Mutational analysis of a nanobody designed against a Persicobacter DUF2141 protein

The binder covers a surface of the DUF2141 domain-containing protein from Persicobacter that is built mostly from loops, including the C-terminal end of the sequence shown. Phenylalanine, isoleucine, methionine and proline make this surface largely nonpolar, although it also carries lysines and a glutamate. The binder is a nanobody (VHH), and residues are numbered sequentially along each chain rather than by an antibody scheme. Every structure and binding outcome described here is predicted by computation, and none is measured.

Target sequence: MRTLITLILLSFACAAQAQSSLVVNVKGLSGPEGKVLFALFSTEEGFPKEWDKAYKQGNLSFSDGACRIVFDDLPEGTYAMMVAHDENDNGKIDTNFIGMPKEAVGISNYPKMGKPDFQKAKFTMNGQDKKTIEITVEKIFG

Starting binder sequence: DVQLVESGGGLVQPGGSLRLSCAASESISDFWFMAWYRQGPGEQRELVAVIISDGGTGYADSVKGRFTISRDNAKNMVYLLMSNLRPEDTAVYYCNRGSSAPWGQGTQVTVSS

Predicted complex (target, then binder):
């Protein structure tokens, strides 16, 4: 009984100390409605193009020209995030003749679009943080 | 904000060549890419050529094989070498680090016999 409770408390304590909350406000979306694609990377591996290597990826619909992405119970650590406005709702980022995004994209810590670099894009979640960040999307090619 | 100034346009005969220049007010080495656009009379602005920070280049089909984009990071310059010019290449040419305002004044290229 006491040993089981100690093991459960140790497991619970480790899990509880690893959890943070992140709110991402996506700005620069065109139109009142659409879908936002996102990838949250926890390491440099695959950043920014290989979304299957992201810690989390997904999509959200928006209906008021704004998109707010919430991550609850986020482990303590370093992250970087990409977002894209999926204007044609095909679940993909359409590309141009050189393989670069045609739709609006954004990167954490990038007030202006630039070469994706994990070290520049990264931000830290420290246990029990409640962090709000803003990511602005813009078209690379108009 | 970075300022970009286009130059090198002019009047040229079909089959001629011009070299456009784009001078940046700050280092372009941090830019993911630089691009040339053009806008013909009564037309929308279109992407013509792109150079990426790793040196990769891309071209619209209408100019492929005739235009060459290059950059000199030490001088903060981007170039567009245009060869074998045709009347349909007549446009105002703009450079940009993205696809958004502000746009420069551009440089006029006119190809006429």
């Amino acid at each position: 009984m006491r040993t089981l409770i100690t093991l459960i408390l140790l497991s619970f304590a480790c899990a509880a100390q690893a959890q943070s909350s992140l709110v991402v406000n996506v700005k620069g979306l065109s139109g009142p409605e659409g879908k936002v694609l996102f990838a949250l990377f926890s390491t440099e591996e695959g950043f920014p193009k290989e979304w299957d290597k992201a810690y989390k990826q997904g999509n959200l619909s928006f209906s008021d020209g704004a998109c707010r992405i919430v991550f609850d119970d986020l482990p303590e650590g370093t992250y970087a995030m990409m977002v894209a406005h999926d204007e044609n709702d095909n679940g993909k980022i359409d590309t141009n003749f050189i393989g670069m995004p045609k739709e609006a994209v954004g990167i954490s810590n990038y007030p202006k679009m630039g070469k994706p670099d994990f070290q520049k894009a990264k931000f830290t979640m420290n246990g029990q943080d409640k962090k709000t960040i803003e990511i602005t999307v813009e078209k690379i090619f108009g | 904000d970075v300022q970009l100034v286009e130059s090198g346009g002019g009047l040229v005969q079909p089959g001629g060549s011009l070299r456009l220049s784009c001078a940046a007010s700050e280092s372009i080495s941090d830019f993911w890419f630089m691009a040339w656009y053009r806008q013909g009379p009564g037309e929308q602005r279109e992407l013509v050529a792109v150079i990426i920070s790793d040196g990769g280049t891309g071209y619209a089909d209408s100019v492929k094989g005739r235009f060459t984009i290059s950059r000199d990071n030490a001088k903060n310059m981007v170039y567009l070498l245009m060869s074998n010019l045709r009347p349909e290449d007549t446009a105002v040419y703009y450079c940009n680090r993205g696809s958004s305002a502000p746009w420069g004044q551009g440089t006029q290229v006119t190809v006429s016999s």

In the starting model, binder Trp32 and Phe33 in CDR1, Val50 in CDR2 and Leu47 in the framework lie against nonpolar target residues, while binder Ser99 in CDR3 forms hydrogen bonds with the target backbone. Each mutant is compared with the baseline, the best design up to that point, which is initially the starting sequence.

1. The W32M mutant is expected to be a weaker binder than the baseline, and it is not kept. Binder Trp32 rests against target Met100, Ile140 and the loop from Met113 to Pro116, so one side chain links segments that are far apart in sequence. With methionine in its place, the binder cannot be positioned reliably on the target. Methionine is also nonpolar, but its thin, flexible chain probably cannot replace the broad face of the indole ring.

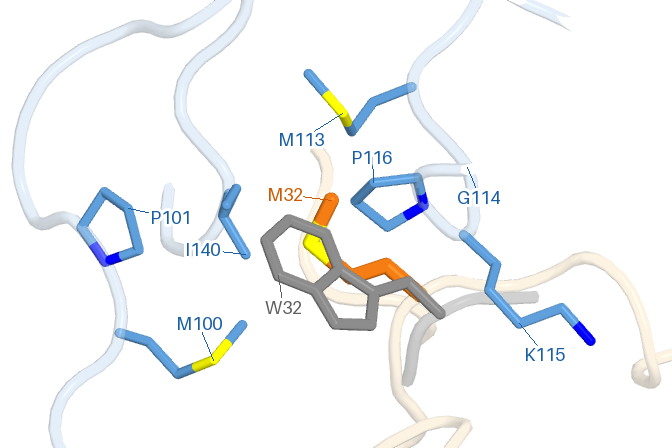
The W32M mutation, with the old side chain in gray, the new one in orange, and target residues including Met100, Met113, Pro116 and Ile140 in blue. In every panel, a dashed line is a polar contact in that particular model; the text counts only contacts that most of the models share.

2. F33D, at the next position in CDR1, is expected to give a weaker binder, so the baseline stands. Binder Phe33 contacts target Met100, Ile140 and Phe141, whereas the mutant yields no dependable model of the complex. A likely reason is that aspartate would have to shed water among these nonpolar side chains, none of which can compensate its charge.

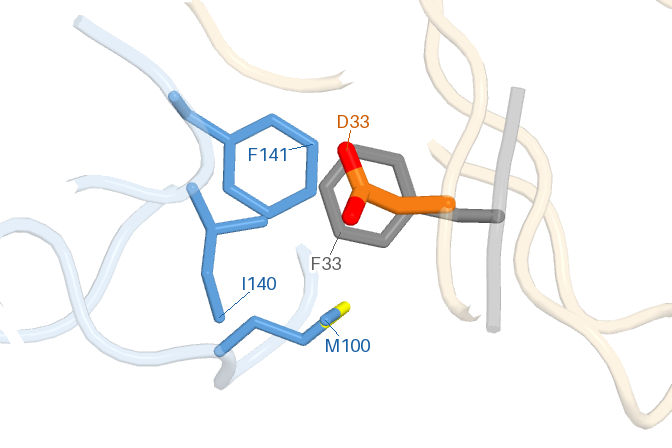
The F33D mutation beside target Met100, Ile140 and Phe141.

3. With D30G and F33S together, binding is predicted to be about the same, and neither mutation is adopted. Binder Ser33 still touches target Phe141 but lacks the contacts that phenylalanine makes with Met100 and Ile140. Binder Asp30, also in CDR1, has no consistent partner, while Gly30 forms a main-chain hydrogen bond with the backbone of target Lys115. Binder Trp32 also gains contact with target Pro101, and binder Ser53 with target Lys115. These gains may offset the missing ring, but the effects of the two mutations cannot be separated.

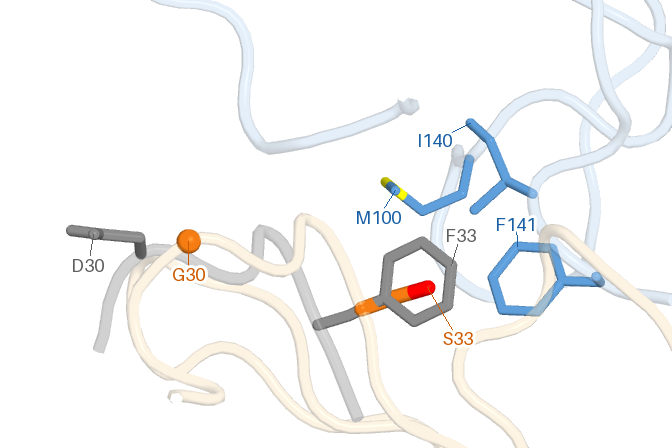
The F33S and D30G mutations, shown with target Met100, Ile140 and Phe141.

4. The mutant carrying D30Y and F33K is expected to be a weaker binder and is set aside. Its placement on the target is uncertain, so no new contacts can be assigned. Lysine would bring a charge to the spot where binder Phe33 meets target Met100, Ile140 and Phe141. Taken with F33D, this suggests that the site disfavors charge of either sign, although the tyrosine at position 30 may share responsibility.

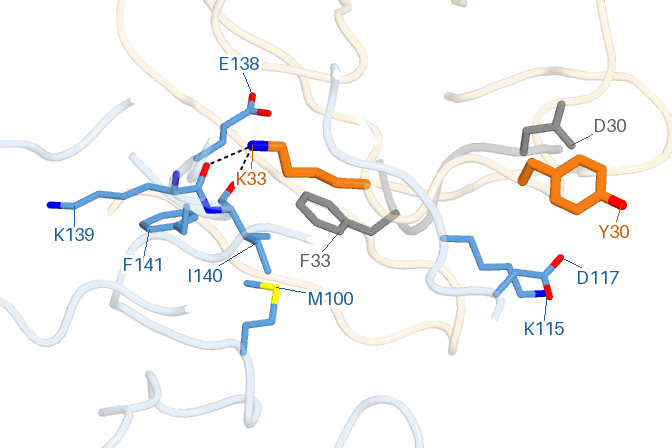
The F33K and D30Y mutations, with target residues including Met100, Lys115, Ile140 and Phe141.

5. For W32L, the expectation is a weaker binder, and the baseline keeps its tryptophan. The contacts of binder Trp32 with target Met100, Ile140 and the Met113 to Pro116 loop give way to a poorly defined complex. Leucine is strongly hydrophobic but short and branched, so the result points to a need for size or a flat shape as well as nonpolar character.

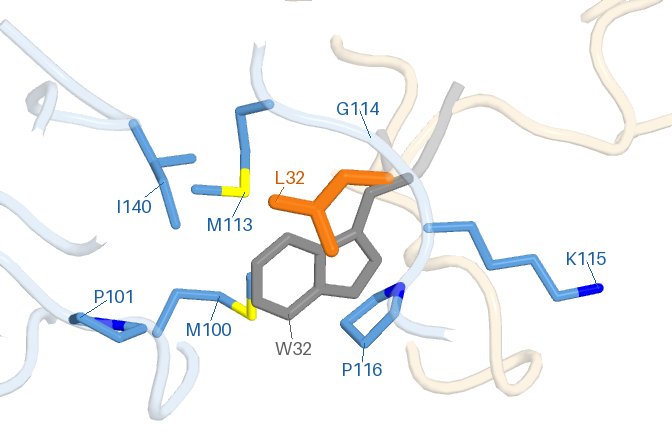
The W32L mutation among target Met100, Met113, Lys115, Pro116 and Ile140.

6. G58F in CDR2 leaves predicted binding essentially unchanged and is not carried forward. Binder Gly58 only grazes target Phe97 and Ile98, and the new phenyl ring settles against both. Binder Trp32 and Ser53 also pick up contacts with target Pro101 and Lys115, respectively, but the backbone hydrogen bond between binder Ser99 and target Ile140 disappears. The ring suits its nonpolar neighbors, yet its benefit may be canceled by small shifts elsewhere.

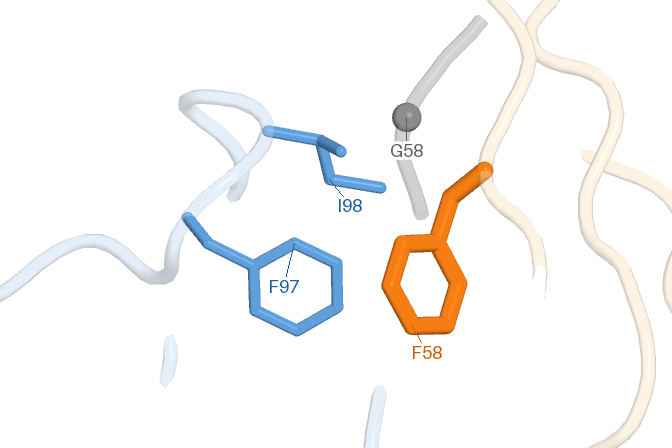
The G58F mutation next to target Phe97 and Ile98.

7. Combining V50F and I52L in CDR2 is expected to produce a weaker binder, and both mutations are dropped. In the baseline, binder Val50 sits against target Ile98 and Phe141, and binder Ile52 lightly brushes target Ile98 and Met100. The mutant has no trustworthy bound arrangement. Phenylalanine may be too bulky for the space that valine occupies, but a contribution from the altered branching at position 52 cannot be excluded.

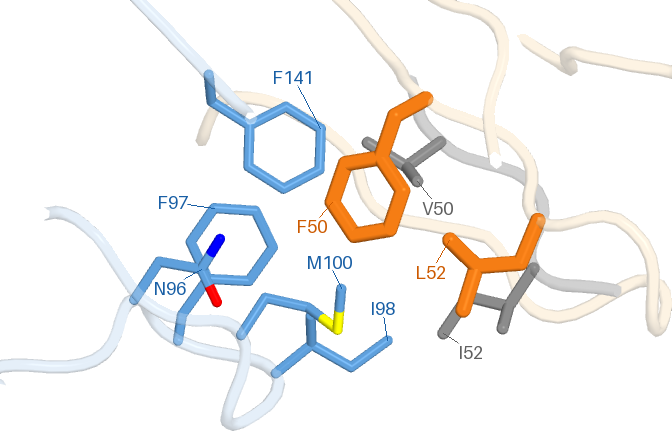
The V50F and I52L mutations, with target Asn96, Phe97, Ile98, Met100 and Phe141.

8. The W32N mutant is expected to be a weaker binder, which leaves the baseline as it is. Asparagine offers a small polar amide where binder Trp32 spreads across target Met100, Met113, Pro116 and Ile140, and the prediction does not settle on a binding mode. The loss of both area and hydrophobicity is a plausible cause.

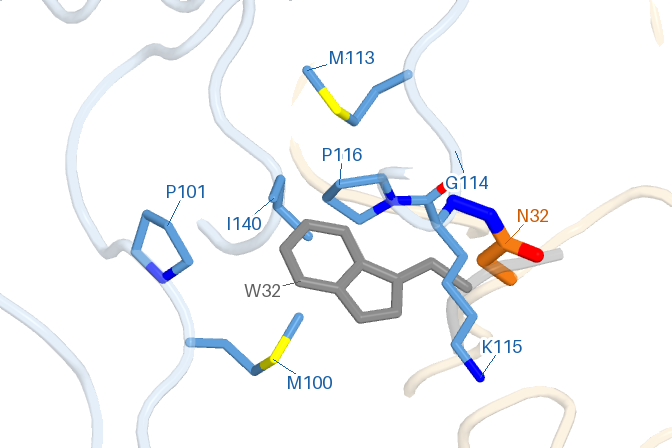
The W32N mutation, shown with target Met100, Met113, Pro116 and Ile140.

9. W32K is expected to make the nanobody a weaker binder and is not retained. No reliable contacts replace those of binder Trp32. Lysine has a long aliphatic stem but no ring, and in the baseline geometry its positive charge would lie near the loop bearing target Lys115. Repulsion may add to the cost, although the uncharged replacements suggest that losing the indole is enough.

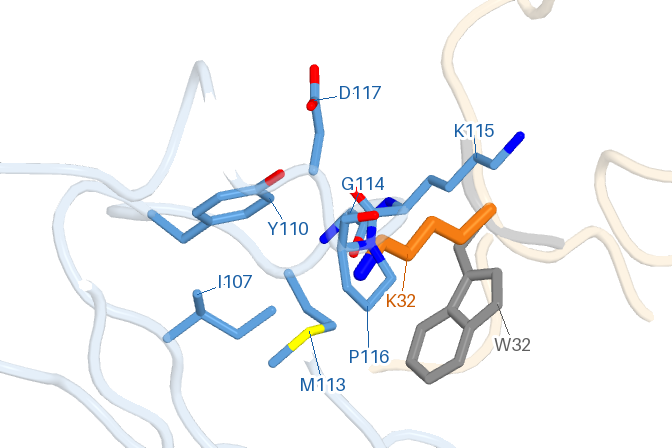
The W32K mutant laid onto the baseline pose, with target residues including Tyr110, Met113, Lys115 and Pro116.

10. From W32A, a weaker binder is expected, and the baseline is unchanged. A methyl group is too small to reach from target Met100 and Ile140 to the Met113 to Pro116 loop as binder Trp32 does, and the mutant's position on the target is unresolved. Small, polar, charged and aliphatic replacements all fall short, which implies that the large aromatic ring anchors the interface.

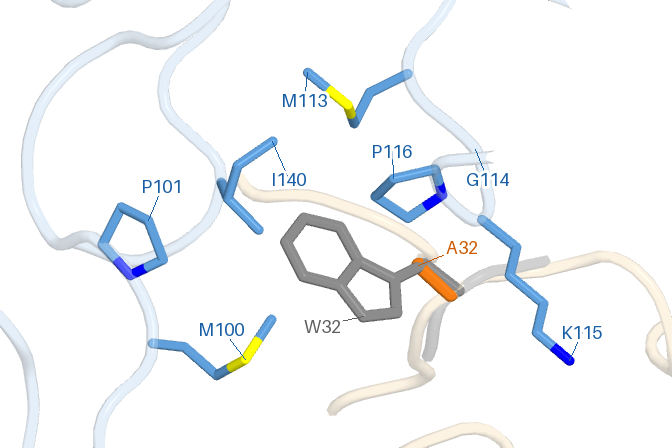
The W32A mutation beside target Met100, Ile140 and the segment from Met113 to Pro116.

11. The I52A mutant is expected to bind about as well as the baseline, and isoleucine stays. Binder Ile52 makes only glancing contact with target Ile98 and Met100, and alanine makes none that persists. Nearby, binder Trp32 exchanges target Met100 and Gly114 for Val105, while target Lys115 gains a backbone hydrogen bond with binder Asp30 and a contact with binder Ser53. The side chain at position 52 appears to contribute little in this design, or its neighbors make up for its removal.

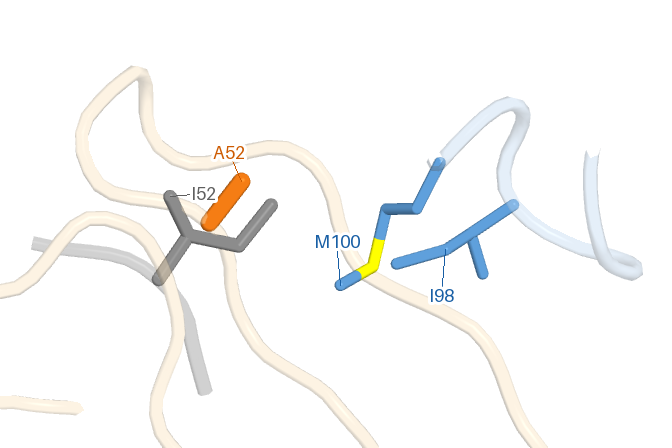
The I52A mutation next to target Ile98 and Met100.

12. The F33Y mutant is expected to be a stronger binder, and it becomes the baseline. Binder Tyr33 keeps the ring contacts with target Ile140 and Phe141, gives up the one with Met100, and adds a hydrogen bond to the backbone of Ile140. At the same time, binder Ser99 loses its backbone hydrogen bond with that residue. Tyrosine probably suits the site because it preserves nonpolar packing while offering an uncharged hydroxyl to the main chain, which is polar even in a hydrophobic stretch of the target.

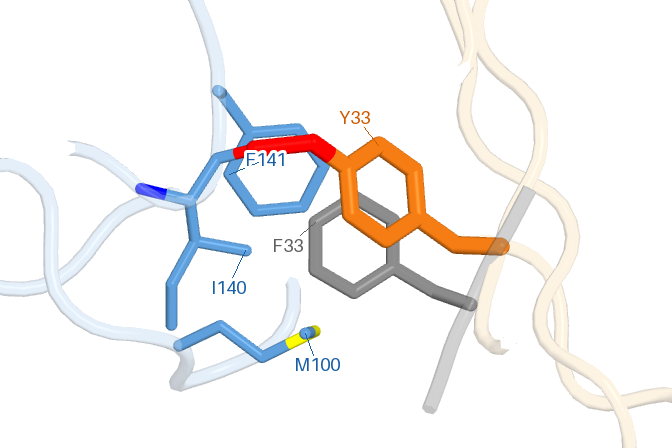
The F33Y mutation beside target Met100, Ile140 and Phe141.

13. Adding S99A in CDR3 is expected to give a stronger binder, and the mutation is carried forward with F33Y. The hydroxyl of binder Ser99 forms a hydrogen bond to the backbone of target Lys139. Alanine cannot make that bond, but it nestles against target Lys139 and Phe141, and its main chain recovers the hydrogen bond with the backbone of target Ile140. Binder Ser53 also gains a hydrogen bond to target Lys115. The small nonpolar side chain seems to let CDR3 sit more favorably along the target, so giving up a side-chain hydrogen bond can be a net gain.

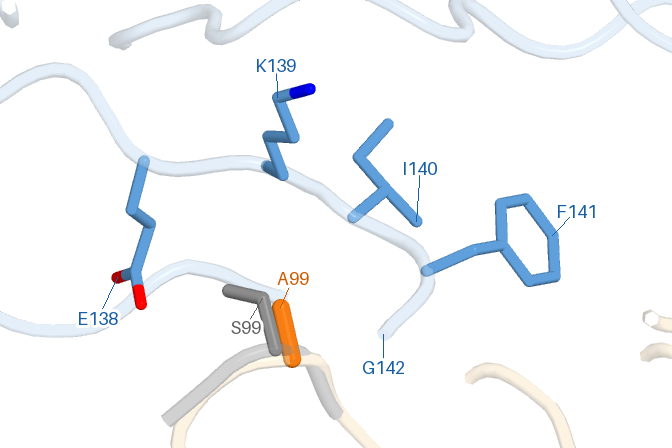
The S99A mutation, with the target segment from Glu138 to Gly142.

14. With T57W and Y59V in CDR2, the nanobody is expected to be a stronger binder, and both mutations join the baseline. Binder position 57 is in marginal contact with target Ile98 before and after the change, as is binder position 59 with target Phe97. The contacts therefore do not explain the gain, and neither mutation can be credited alone.

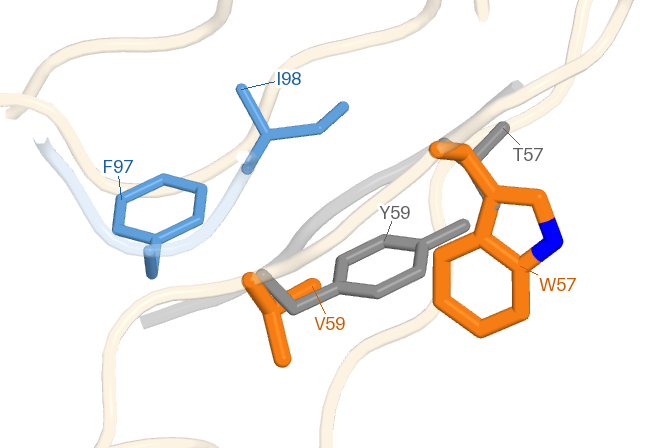
The T57W and Y59V mutations, shown with target Phe97 and Ile98.

15. Pairing F31L in CDR1 with S53G in CDR2 makes little difference to predicted binding, so the baseline is retained. Neither phenylalanine nor leucine at binder position 31 has a lasting contact with the target. Glycine at position 53 removes the hydrogen bond between binder Ser53 and target Lys115. That bond appears dispensable in this pairing, perhaps because water can serve the flexible lysine about as well.

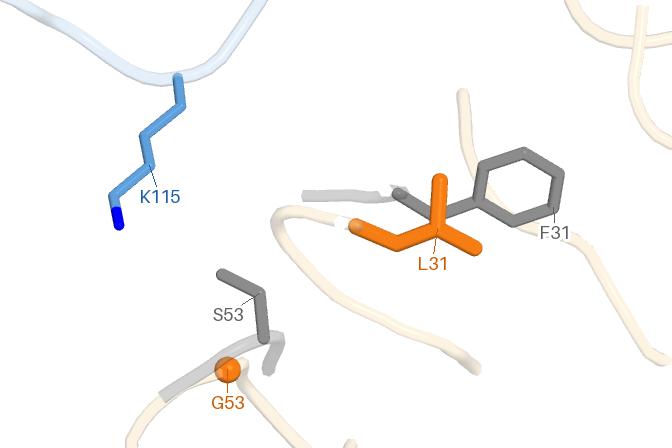
The S53G and F31L mutations, shown with target Lys115.

The best design overall is mutant 14, which carries F33Y, T57W, Y59V and S99A. It is expected to be a much stronger binder than the starting design, and its interface is predicted with confidence.

Final binder sequence: DVQLVESGGGLVQPGGSLRLSCAASESISDFWYMAWYRQGPGEQRELVAVIISDGGWGVADSVKGRFTISRDNAKNMVYLLMSNLRPEDTAVYYCNRGASAPWGQGTQVTVSS

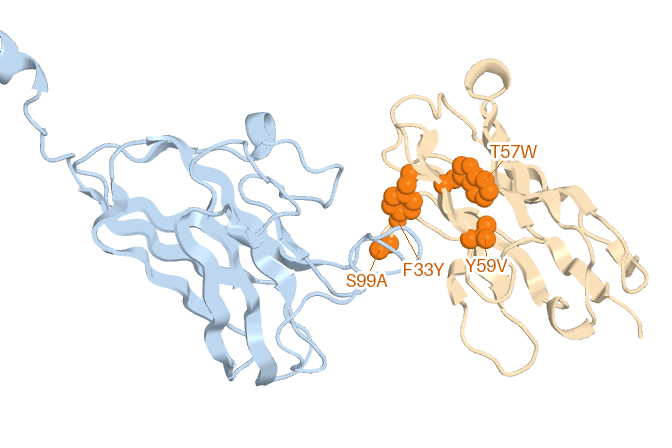
The whole final complex, with the target in pale blue, the binder in pale orange, and the side chains changed by F33Y, T57W, Y59V and S99A as orange spheres.

The predictions favor a binder that covers the nonpolar loops of this target while forming hydrogen bonds to its C-terminal backbone. At binder position 32 they favor tryptophan, which spans target Met100, Ile140 and the Met113 to Pro116 loop. At position 33 they favor tyrosine, with a ring for target Ile140 and Phe141 and a hydroxyl for the Ile140 backbone. At position 99 they favor alanine over serine, with the binder main chain pairing with target Ile140.

Around this core in the final model, binder Leu47, Val50, Ile52 and Ala60 together cover target Phe97, Ile98, Met100 and Phe141. Binder Tyr37 and Trp103 meet target Gly142, and binder Ser100 forms a hydrogen bond with target Glu138, although no mutant tests these three residues. Binder Trp57 and Val59 are favored as a pair, for reasons the contacts leave open.

The predictions argue against replacing binder Trp32 with a smaller side chain, against placing a charge at position 33, and against combining phenylalanine at position 50 with leucine at position 52. They show little preference for an added ring at position 58 or a trimmed side chain at position 52, so extra nonpolar contact does not by itself mean stronger predicted binding.